Mutational analysis of a minibinder designed against the copper chaperone PCu(A)C

The target, PCu(A)C from Rhodanobacteraceae, possibly a single domain of the protein, has the sequence: MMIRTLPLWLAGLLLVGGAHATQAEHIHASKAWIRLLPGNLPAGAFVALENSGDQPASLHSGQSPAYGEVMLHKSSTEGGMGRMQMVDNMPVPAHGKAALSPGGYHLMLMNAQHPVKVGDTVTIGLQFSDGSVLNTDFIVRPANTIDGSEPPPTPGTDQSGH

The starting design, a 65-residue minibinder, has the sequence: MTKEELFDKLLKKMYKFLKKNKDADLSKEFREFFKEFKGDFDPEKLEKAFRESKDEFMFYVKRKQ

This is the structural model for those sequences.
């Protein structure tokens, strides 16, 4: 006796959602900070990214009205002076984490369009491979900062142990 | 001199050393510079922060060449 059952492909078709989910919608940014170096030296931007989505994301670069040039780089501390490598993207795994960190992937910020000072907030649009953007506020910190979880600097002064 | 002015002076001196001594150990010259000023800075913390900024320093040096 042949059973006339609906093909499994019809049930699969009902489960296919036409969602146009963007990568940025599933990314939570935290601990975003900029290490400011004096003069015309580039600044470094760092942030922790958490992906709550079922699909991987890929960070390509960033854009900010505060800087004329923003570049994604990957560094390594292995082998001494480290290797500077311009890269096309940083993966953020599905249900996973990635970071722009001082010893790894980070954004290099160049050609400031106006003076940037410690304590400022600089917005960077984090650009993902699907064209989506996550606007993230980065706090500008002194060059001796090693951990972006420190309290923000007080306005107009450095925090120091007197 | 403010701590910001001292820090800026330190970085400018290290930049000059980098330009003159391309093979120099950045960690060593950084520590020596900091010892001469005897500031309130933690020299190990500042050395770590400078090492973590090496891409920015080297990128700047290479673009000036």
């Amino acid at each position: 006796m042949m059973i006339r059952t609906l093909p499994l492909w019809l049930a699969g078709l009902l489960l296919v959602g036409g969602a146009h989910a963007t990568q940025a919608e599933h990314i939570h940014a935290s601990k975003a900070w900029i290490r400011l170096l004096p003069g015309n030296l580039p600044a470094g931007a760092f942030v922790a990214l958490e992906n709550s989505g079922d699909q991987p994301a890929s960070l390509h670069s960033g854009q900010s009205p505060a800087y004329g040039e923003v570049m994604l780089h990957k560094s390594s501390t292995e082998g001494g002076m480290g290797r500077m490598q311009m890269v096309d993207n940083m993966p953020v795994p599905a249900h996973g984490k990635a970071a722009l960190s001082p010893g790894g992937y980070h954004l290099m910020l160049m050609n400031a369009q106006h003076p940037v000072k410690v304590g400022d907030t600089v917005t960077i649009g984090l650009q993902f491979s699907d064209g989506s953007v996550l606007n993230t506020d980065f706090i500008v910190r002194p060059a001796n900062t090693i951990d972006g979880s420190e309290p923000p600097p007080t306005p107009g002064t450095d925090q120091s142990g007197h | 001199m403010t701590k910001e002015e001292l820090f800026d002076k330190l970085l400018k001196k290290m930049y000059k050393f980098l330009k003159k001594n391309k093979d120099a150990d950045l960690s060593k010259e950084f520590r020596e510079f900091f010892k001469e000023f005897k500031g309130d800075f933690d020299p190990e913390k500042l050395e770590k922060a400078f090492r973590e900024s090496k891409d920015e320093f080297m990128f700047y040096v290479k673009r000036k060449q």

The site spans strands and loops of the target. The strands present M71, H73, M84, H106, M108 and M110, along with the charged R35 and E69, while the loops include L37 to P42 and P142 to I146. All structures are models, and every statement about binding is a prediction drawn from a modeled interface rather than a measurement. Mutations are always in the binder, and each variant is built on and compared with the current lead. At first this is the starting design, which has no reliable placement on the target.

1. L11→M in helix 1 with K54→D in helix 3 is computed to be unfavorable. The binder cannot be placed confidently before or after, so no contacts explain the difference, and neither mutation is kept.

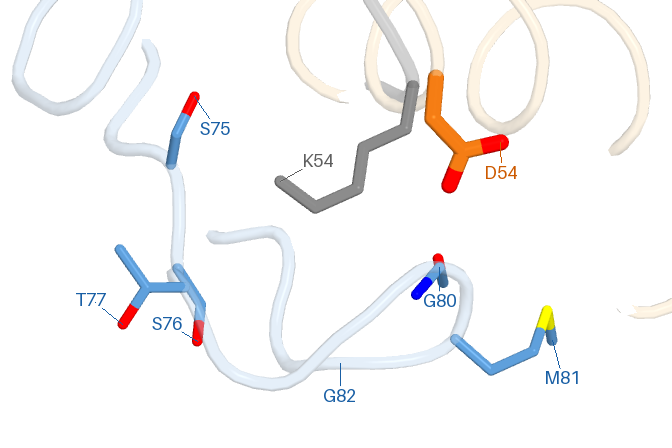
K54→D near target S75, T77 and M81, with the old side chain in gray, the new one in orange and target residues in blue. These views use one predicted model apiece and draw its polar contacts as dashes; the text goes by what most predictions agree on, which may be fewer bonds.

2. With D8→N, A49→L and E56→F, predicted binding is improved and a defined complex appears. F56 lies against target L37, P42, G44, M84, H106 and M108, a largely nonpolar surface that plausibly suits a phenyl ring better than a carboxylate. L49 meets target N144 and I146, and N8 touches target P38. The individual contributions cannot be separated, and all three mutations enter the current lead.

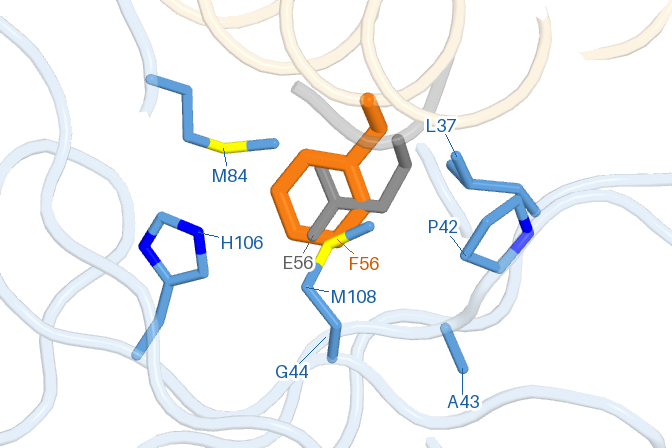
E56→F among target L37, P42, M84, H106 and M108.

3. The combination E4→Y, F56→Y and F59→H is predicted to weaken binding greatly, leaving no dependable model of the complex. In the current lead, E4 rests on target P142 and F59 on target M71, H73, M84 and M108. Making both neighboring rings more polar may be costly on this methionine-rich surface, although the change at position 4 could also contribute.

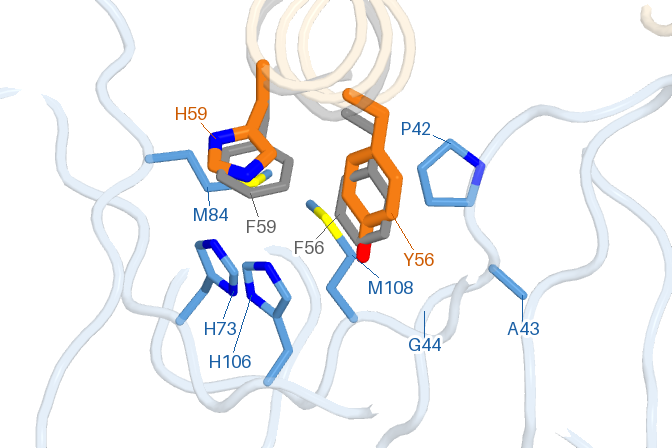
F56→Y and F59→H with target P42, H73, M84 and M108.

4. K3→E together with F59→W comes out ahead in the prediction. K3 only grazes target N144, whereas E3 forms a hydrogen bond with it. The larger indole of W59 keeps the phenylalanine's contacts and extends to target M110, and binder S53 now touches target L37. Either mutation may account for the gain, and both are carried forward.

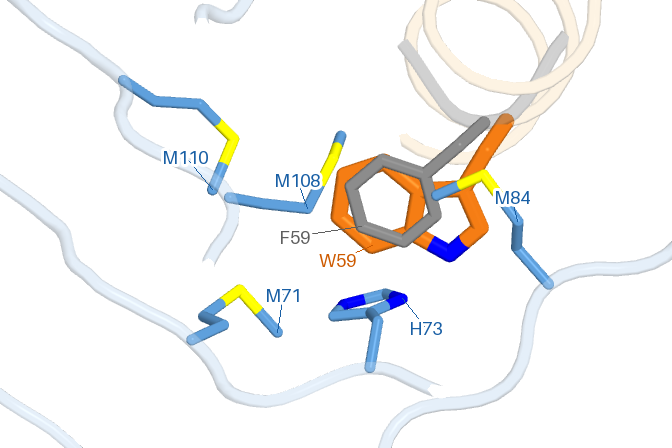
F59→W beside target M71, H73, M84, M108 and M110.

5. A variant carrying L49→G, W59→Y and Y60→N is expected to be a much weaker binder and has no reliable placement. All three side chains shrink, including Y60, which covers target P42 and M110 in the current lead. Lost packing is a likely cause, and glycine may also destabilize helix 3.

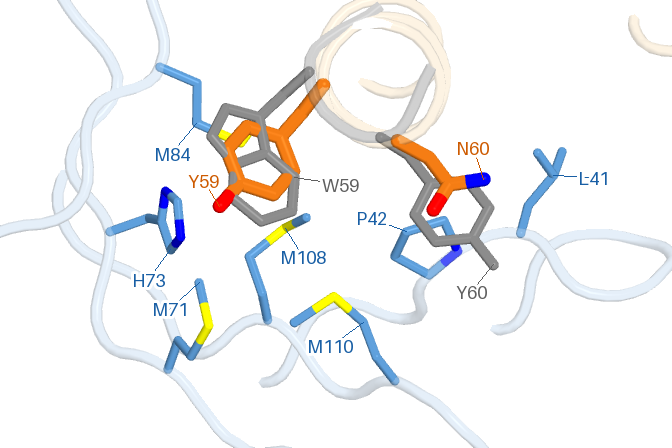
W59→Y and Y60→N with target L41, P42, M71 and M110.

6. N8→Y, L49→Y and Y60→F are together computed to be strongly unfavorable, again without a credible bound position. Bulky rings replace N8, which skims target P38 and A143, and L49, which sits on target N144 and I146. Crowding at those loops and loss of the Y60 hydroxyl are both possible explanations.

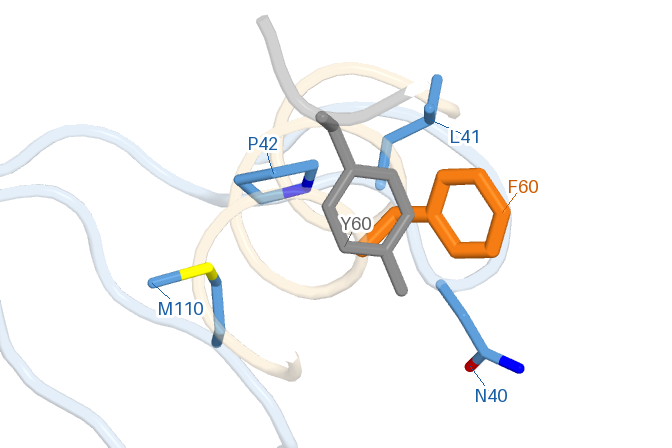
Y60→F near target N40, L41, P42 and M110, with the variant superposed on the earlier design's pose.

7. Predicted binding is reduced by N8→M with W59→Y. M8 settles against target P38, binder E4 reaches target N144, and Y59 forms a hydrogen bond to target H73. The smaller ring no longer reaches target M110, however, which suggests that covering the methionines matters more than adding this polar contact.

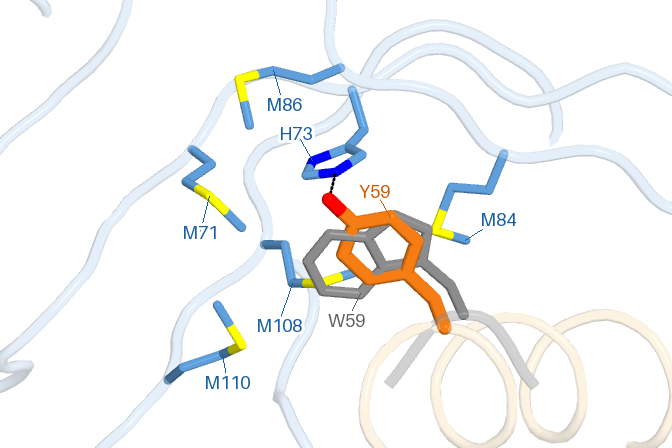
W59→Y beside target M71, H73, M84, M108 and M110.

8. L49→Q with F57→Y falls far behind in the prediction. Q49 retains the contacts with target N144 and I146 and adds a hydrogen bond to the N144 backbone, while Y57 still lies on target L41. The contacts do not explain the decline, although partly burying two more polar side chains may carry a cost.

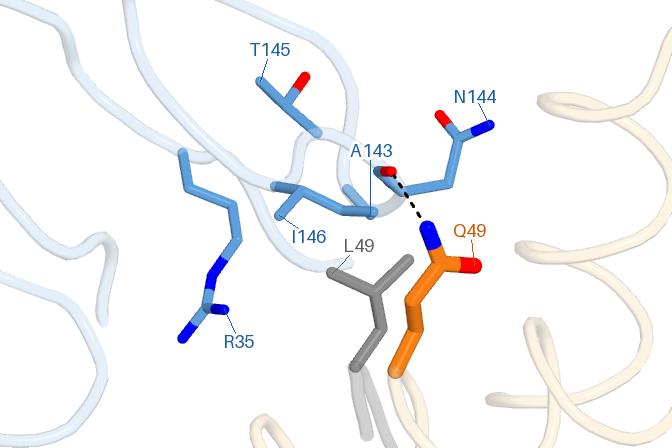
L49→Q with target R35, N144 and I146.

9. L11→M, E52→D and W59→H are predicted to weaken binding, and the binder shifts on the target. M11 gives up the contact with target P38. D52 trades the salt bridge to target R35 for a hydrogen bond from its own backbone, and H59 gains target P42 but leaves H73. Binder F56 and Y60 also lose contact with target M84 and P42, respectively, which a new hydrogen bond from binder D55 to target S75 apparently does not offset.

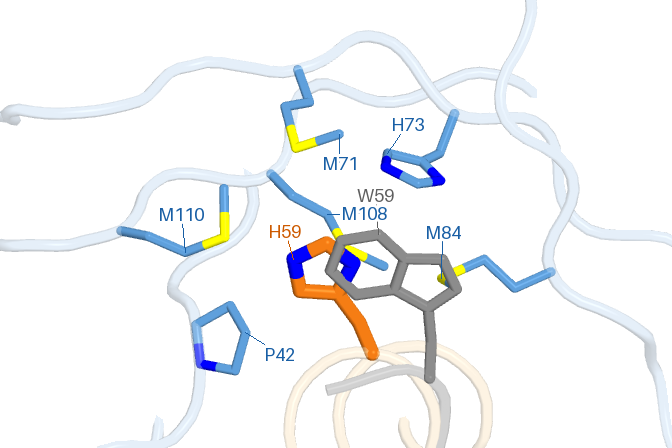
W59→H among target P42, M71, H73, M84 and M110.

10. With F7→L, K45→V and Y60→R, predicted binding is sharply reduced and the binder's position becomes uncertain. In the current lead, F7 lies on target A143 and N144, and K45 on target I146. Putting a charge in place of the Y60 ring, next to target P42 and M110, is one plausible cause among the three.

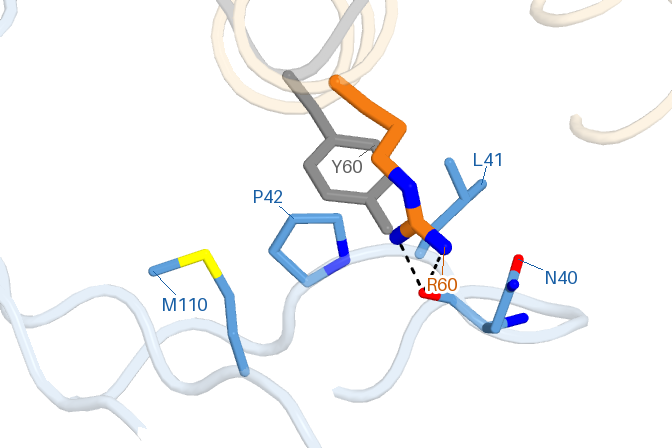
Y60→R near target N40, L41, P42 and M110.

11. K45→R, D55→L and F57→I are computed to be strongly favorable. R45 stays on target I146, and its longer side chain adds a hydrogen bond to the backbone of target N144. L55 lies along target G82 and R83, where the aspartate touched G82 and M84, and I57 preserves the contact with target L41. Elsewhere, binder K48 reaches target I146 and W59 hydrogen-bonds to target H73, while S53 leaves target L37. The gain belongs to the set as a whole, and this variant becomes the current lead.

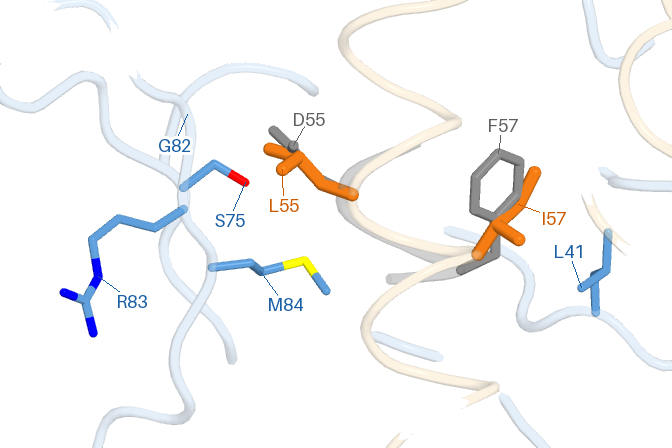
D55→L and F57→I with target L41, G82, R83 and M84.

12. K12→E with E52→D leaves predicted binding essentially unchanged. Position 12 touches target P38 with either charge. Unlike in variant 9, D52 keeps the salt bridge to target R35, and it adds a hydrogen bond to the backbone of target G103, while binder R45 loses target I146. The shorter acid seems adequate here, but the current lead is retained.

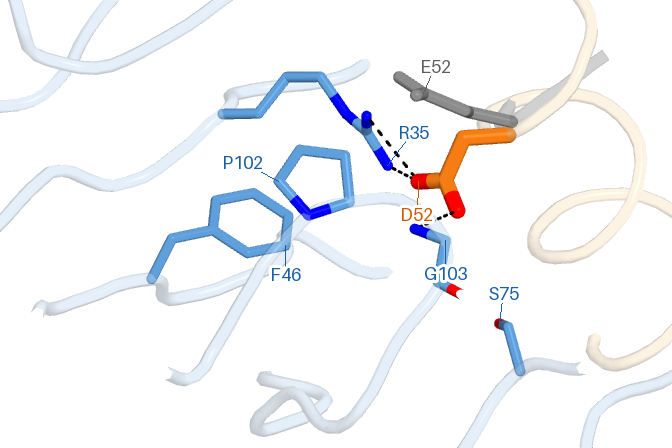
E52→D beside target R35, P102 and G103.

13. L49→A with L55→E comes out about level in the prediction and is not adopted. A49 touches target N144 but no longer I146, and E55 exchanges target G82 and R83 for M84 and a hydrogen bond to S75. Binder W59 and Y60 lose their hydrogen bonds to target H73 and the N40 backbone. Neither leucine appears indispensable, though gains and losses may cancel.

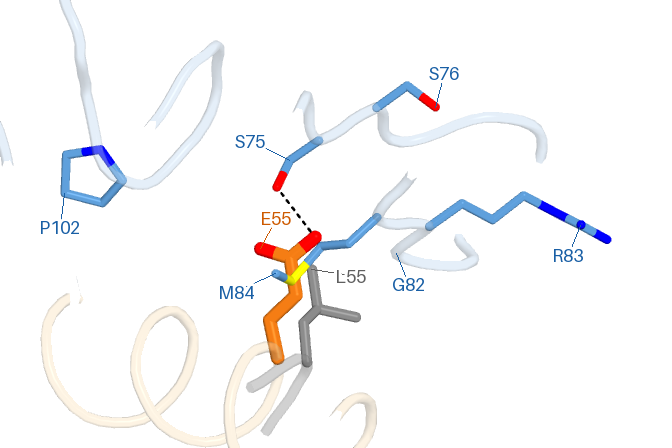
L55→E near target S75, G82, R83 and M84.

14. F7→I, R45→N and F56→R give what is expected to be a far weaker binder. I7 keeps its contacts, but N45 loses the hydrogen bond to target N144. R56 bonds to the backbone of target P42, yet loses target A43, G44 and H106 and brings a positive charge close to target R35. Repulsion and poorer packing probably contribute, and binder W59 also loses its bond to target H73.

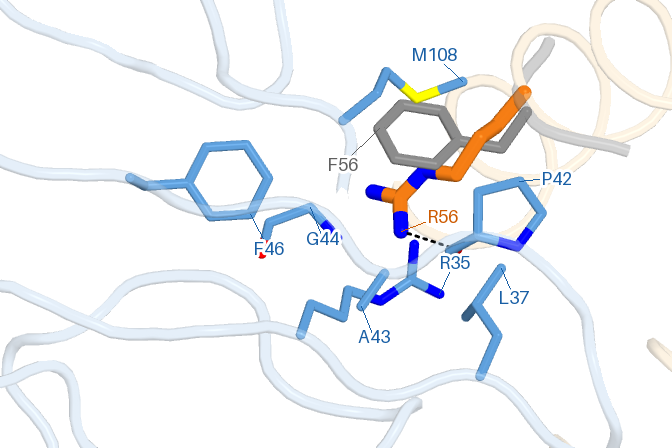
F56→R with target R35, L37, P42 and M108.

15. L49→F with E52→N is predicted to weaken binding substantially. F49 leaves target N144 and I146 and only brushes A143, suggesting that the ring fits this loop poorly. Neutral N52 remains on target P102 but cannot form the salt bridge to target R35. Each mutation therefore removes an interaction.

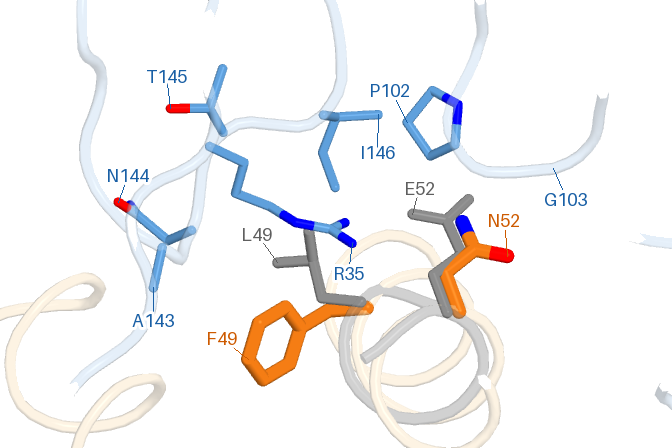
L49→F and E52→N with target R35, P102, A143, N144 and I146.

16. Predicted binding is greatly reduced by L11→D, K48→M and F56→Y, and no trustworthy complex results. The mutations put a charge where L11 meets target P38, remove one beside target I146, and add a hydroxyl to the enclosed F56 ring. The first and last seem the likelier liabilities, since both introduce polarity at nonpolar contacts.

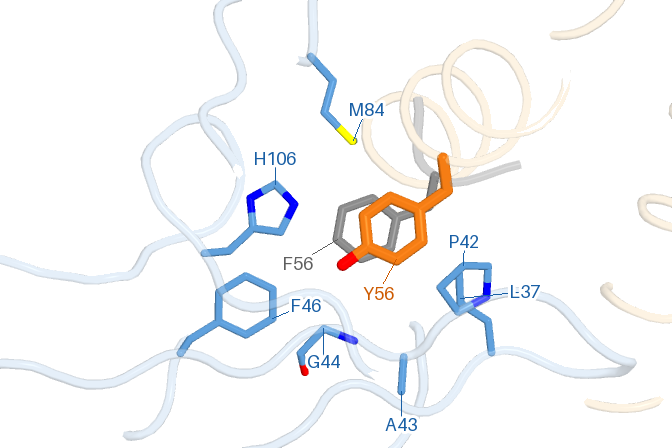
F56→Y among target L37, P42, G44, M84 and H106.

17. F7→S, I57→M and R63→I come out well behind in the prediction, with the binder's placement unresolved. In the current lead, R63 forms a salt bridge with target E69 and lies across target M71 and M110. Isoleucine cannot supply that charge, and serine offers little surface to target A143 and N144. Either may matter, as may the change at I57 beside target L41.

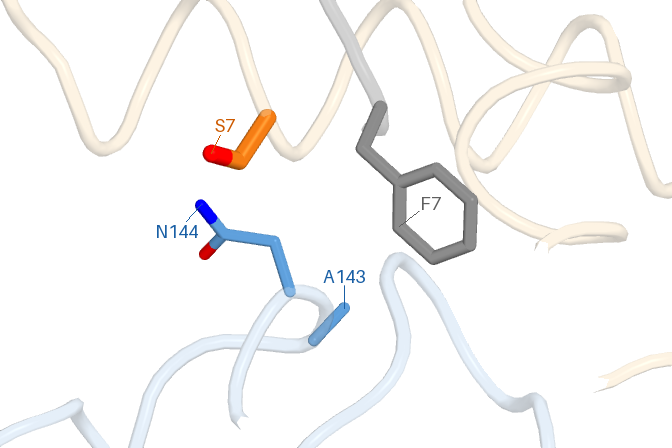
F7→S near target A143 and N144, with the variant superposed on the earlier design's pose.

18. F7→V, S53→E and K64→H are computed to be roughly neutral, so the current lead stands. V7 still meets target A143 and N144, implying that a ring is not essential there, and position 64 makes no lasting contact as either residue. E53 packs against target R35 and L37 and forms a salt bridge with R35. That gain may be offset by binder W59 and Y60 losing target P42 and M110, respectively.

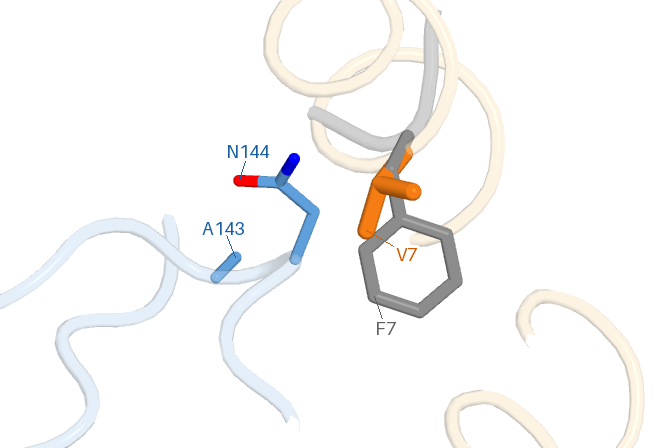
F7→V beside target A143 and N144.

19. E4→M, Y15→D and F56→Y are predicted to weaken binding markedly. M4 stays on target P142, and D15 stays on target L41, though now as a charge against a leucine. Y56 loses target A43, while binder W59 and Y60 lose target P42 and L41, respectively. Every variant containing Y56 fares badly in the prediction, suggesting that the hydroxyl is poorly accommodated, although it is never tested alone.

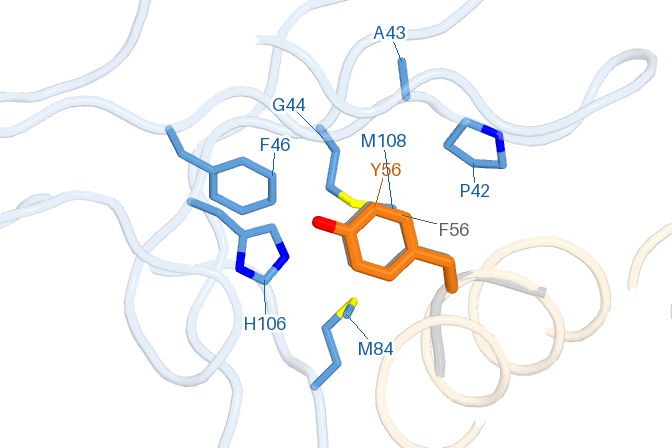
F56→Y with target P42, A43, G44, M84 and M108.

The best design overall is variant 11, which carries K3→E, D8→N, K45→R, A49→L, D55→L, E56→F, F57→I and F59→W. It has a confidently modeled interface and is expected to be a much stronger binder than the starting design.

Its sequence is: MTEEELFNKLLKKMYKFLKKNKDADLSKEFREFFKEFKGDFDPERLEKLFRESKLFIMWYVKRKQ

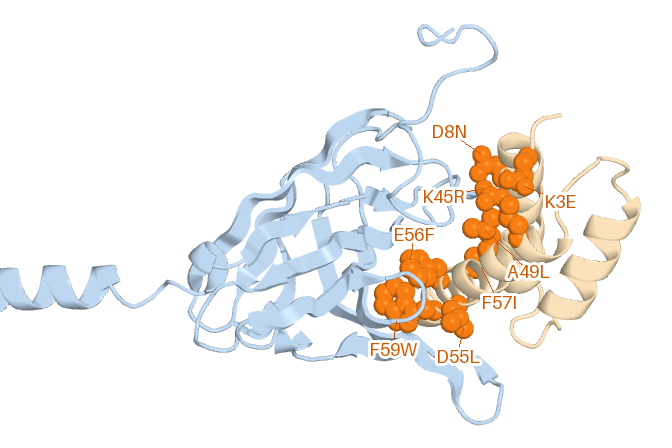
The final complex, with the target in pale blue, the binder in pale orange and side chains that differ from the start as orange spheres.

The predictions favor an aromatic center on binder helix 3, although every inference rests on mutations made in combination. Position 56 suits phenylalanine, set between target L37, P42, M84 and M108. Position 59 suits tryptophan, spanning the target methionines and H73, and position 60 suits tyrosine, which covers target L41, P42 and M110 and bonds to the N40 backbone. Complementary charges flank this center, with an acid at binder position 52 for target R35 and arginine at 63 for target E69.

Along the target loops, the predictions favor binder E3 and R45 as hydrogen-bond partners for target N144, a compact aliphatic residue at 49, and hydrophobic packing from positions 7, 11, 15 and 57. Binder positions 12, 53, 55 and 64 appear more permissive. The changes to avoid, as far as the models indicate, are a hydroxyl or charge at 56, smaller rings at 59, replacement of Y60, glycine, glutamine or an aromatic ring at 49, aspartate at 11 or 15, and loss of either flanking salt bridge.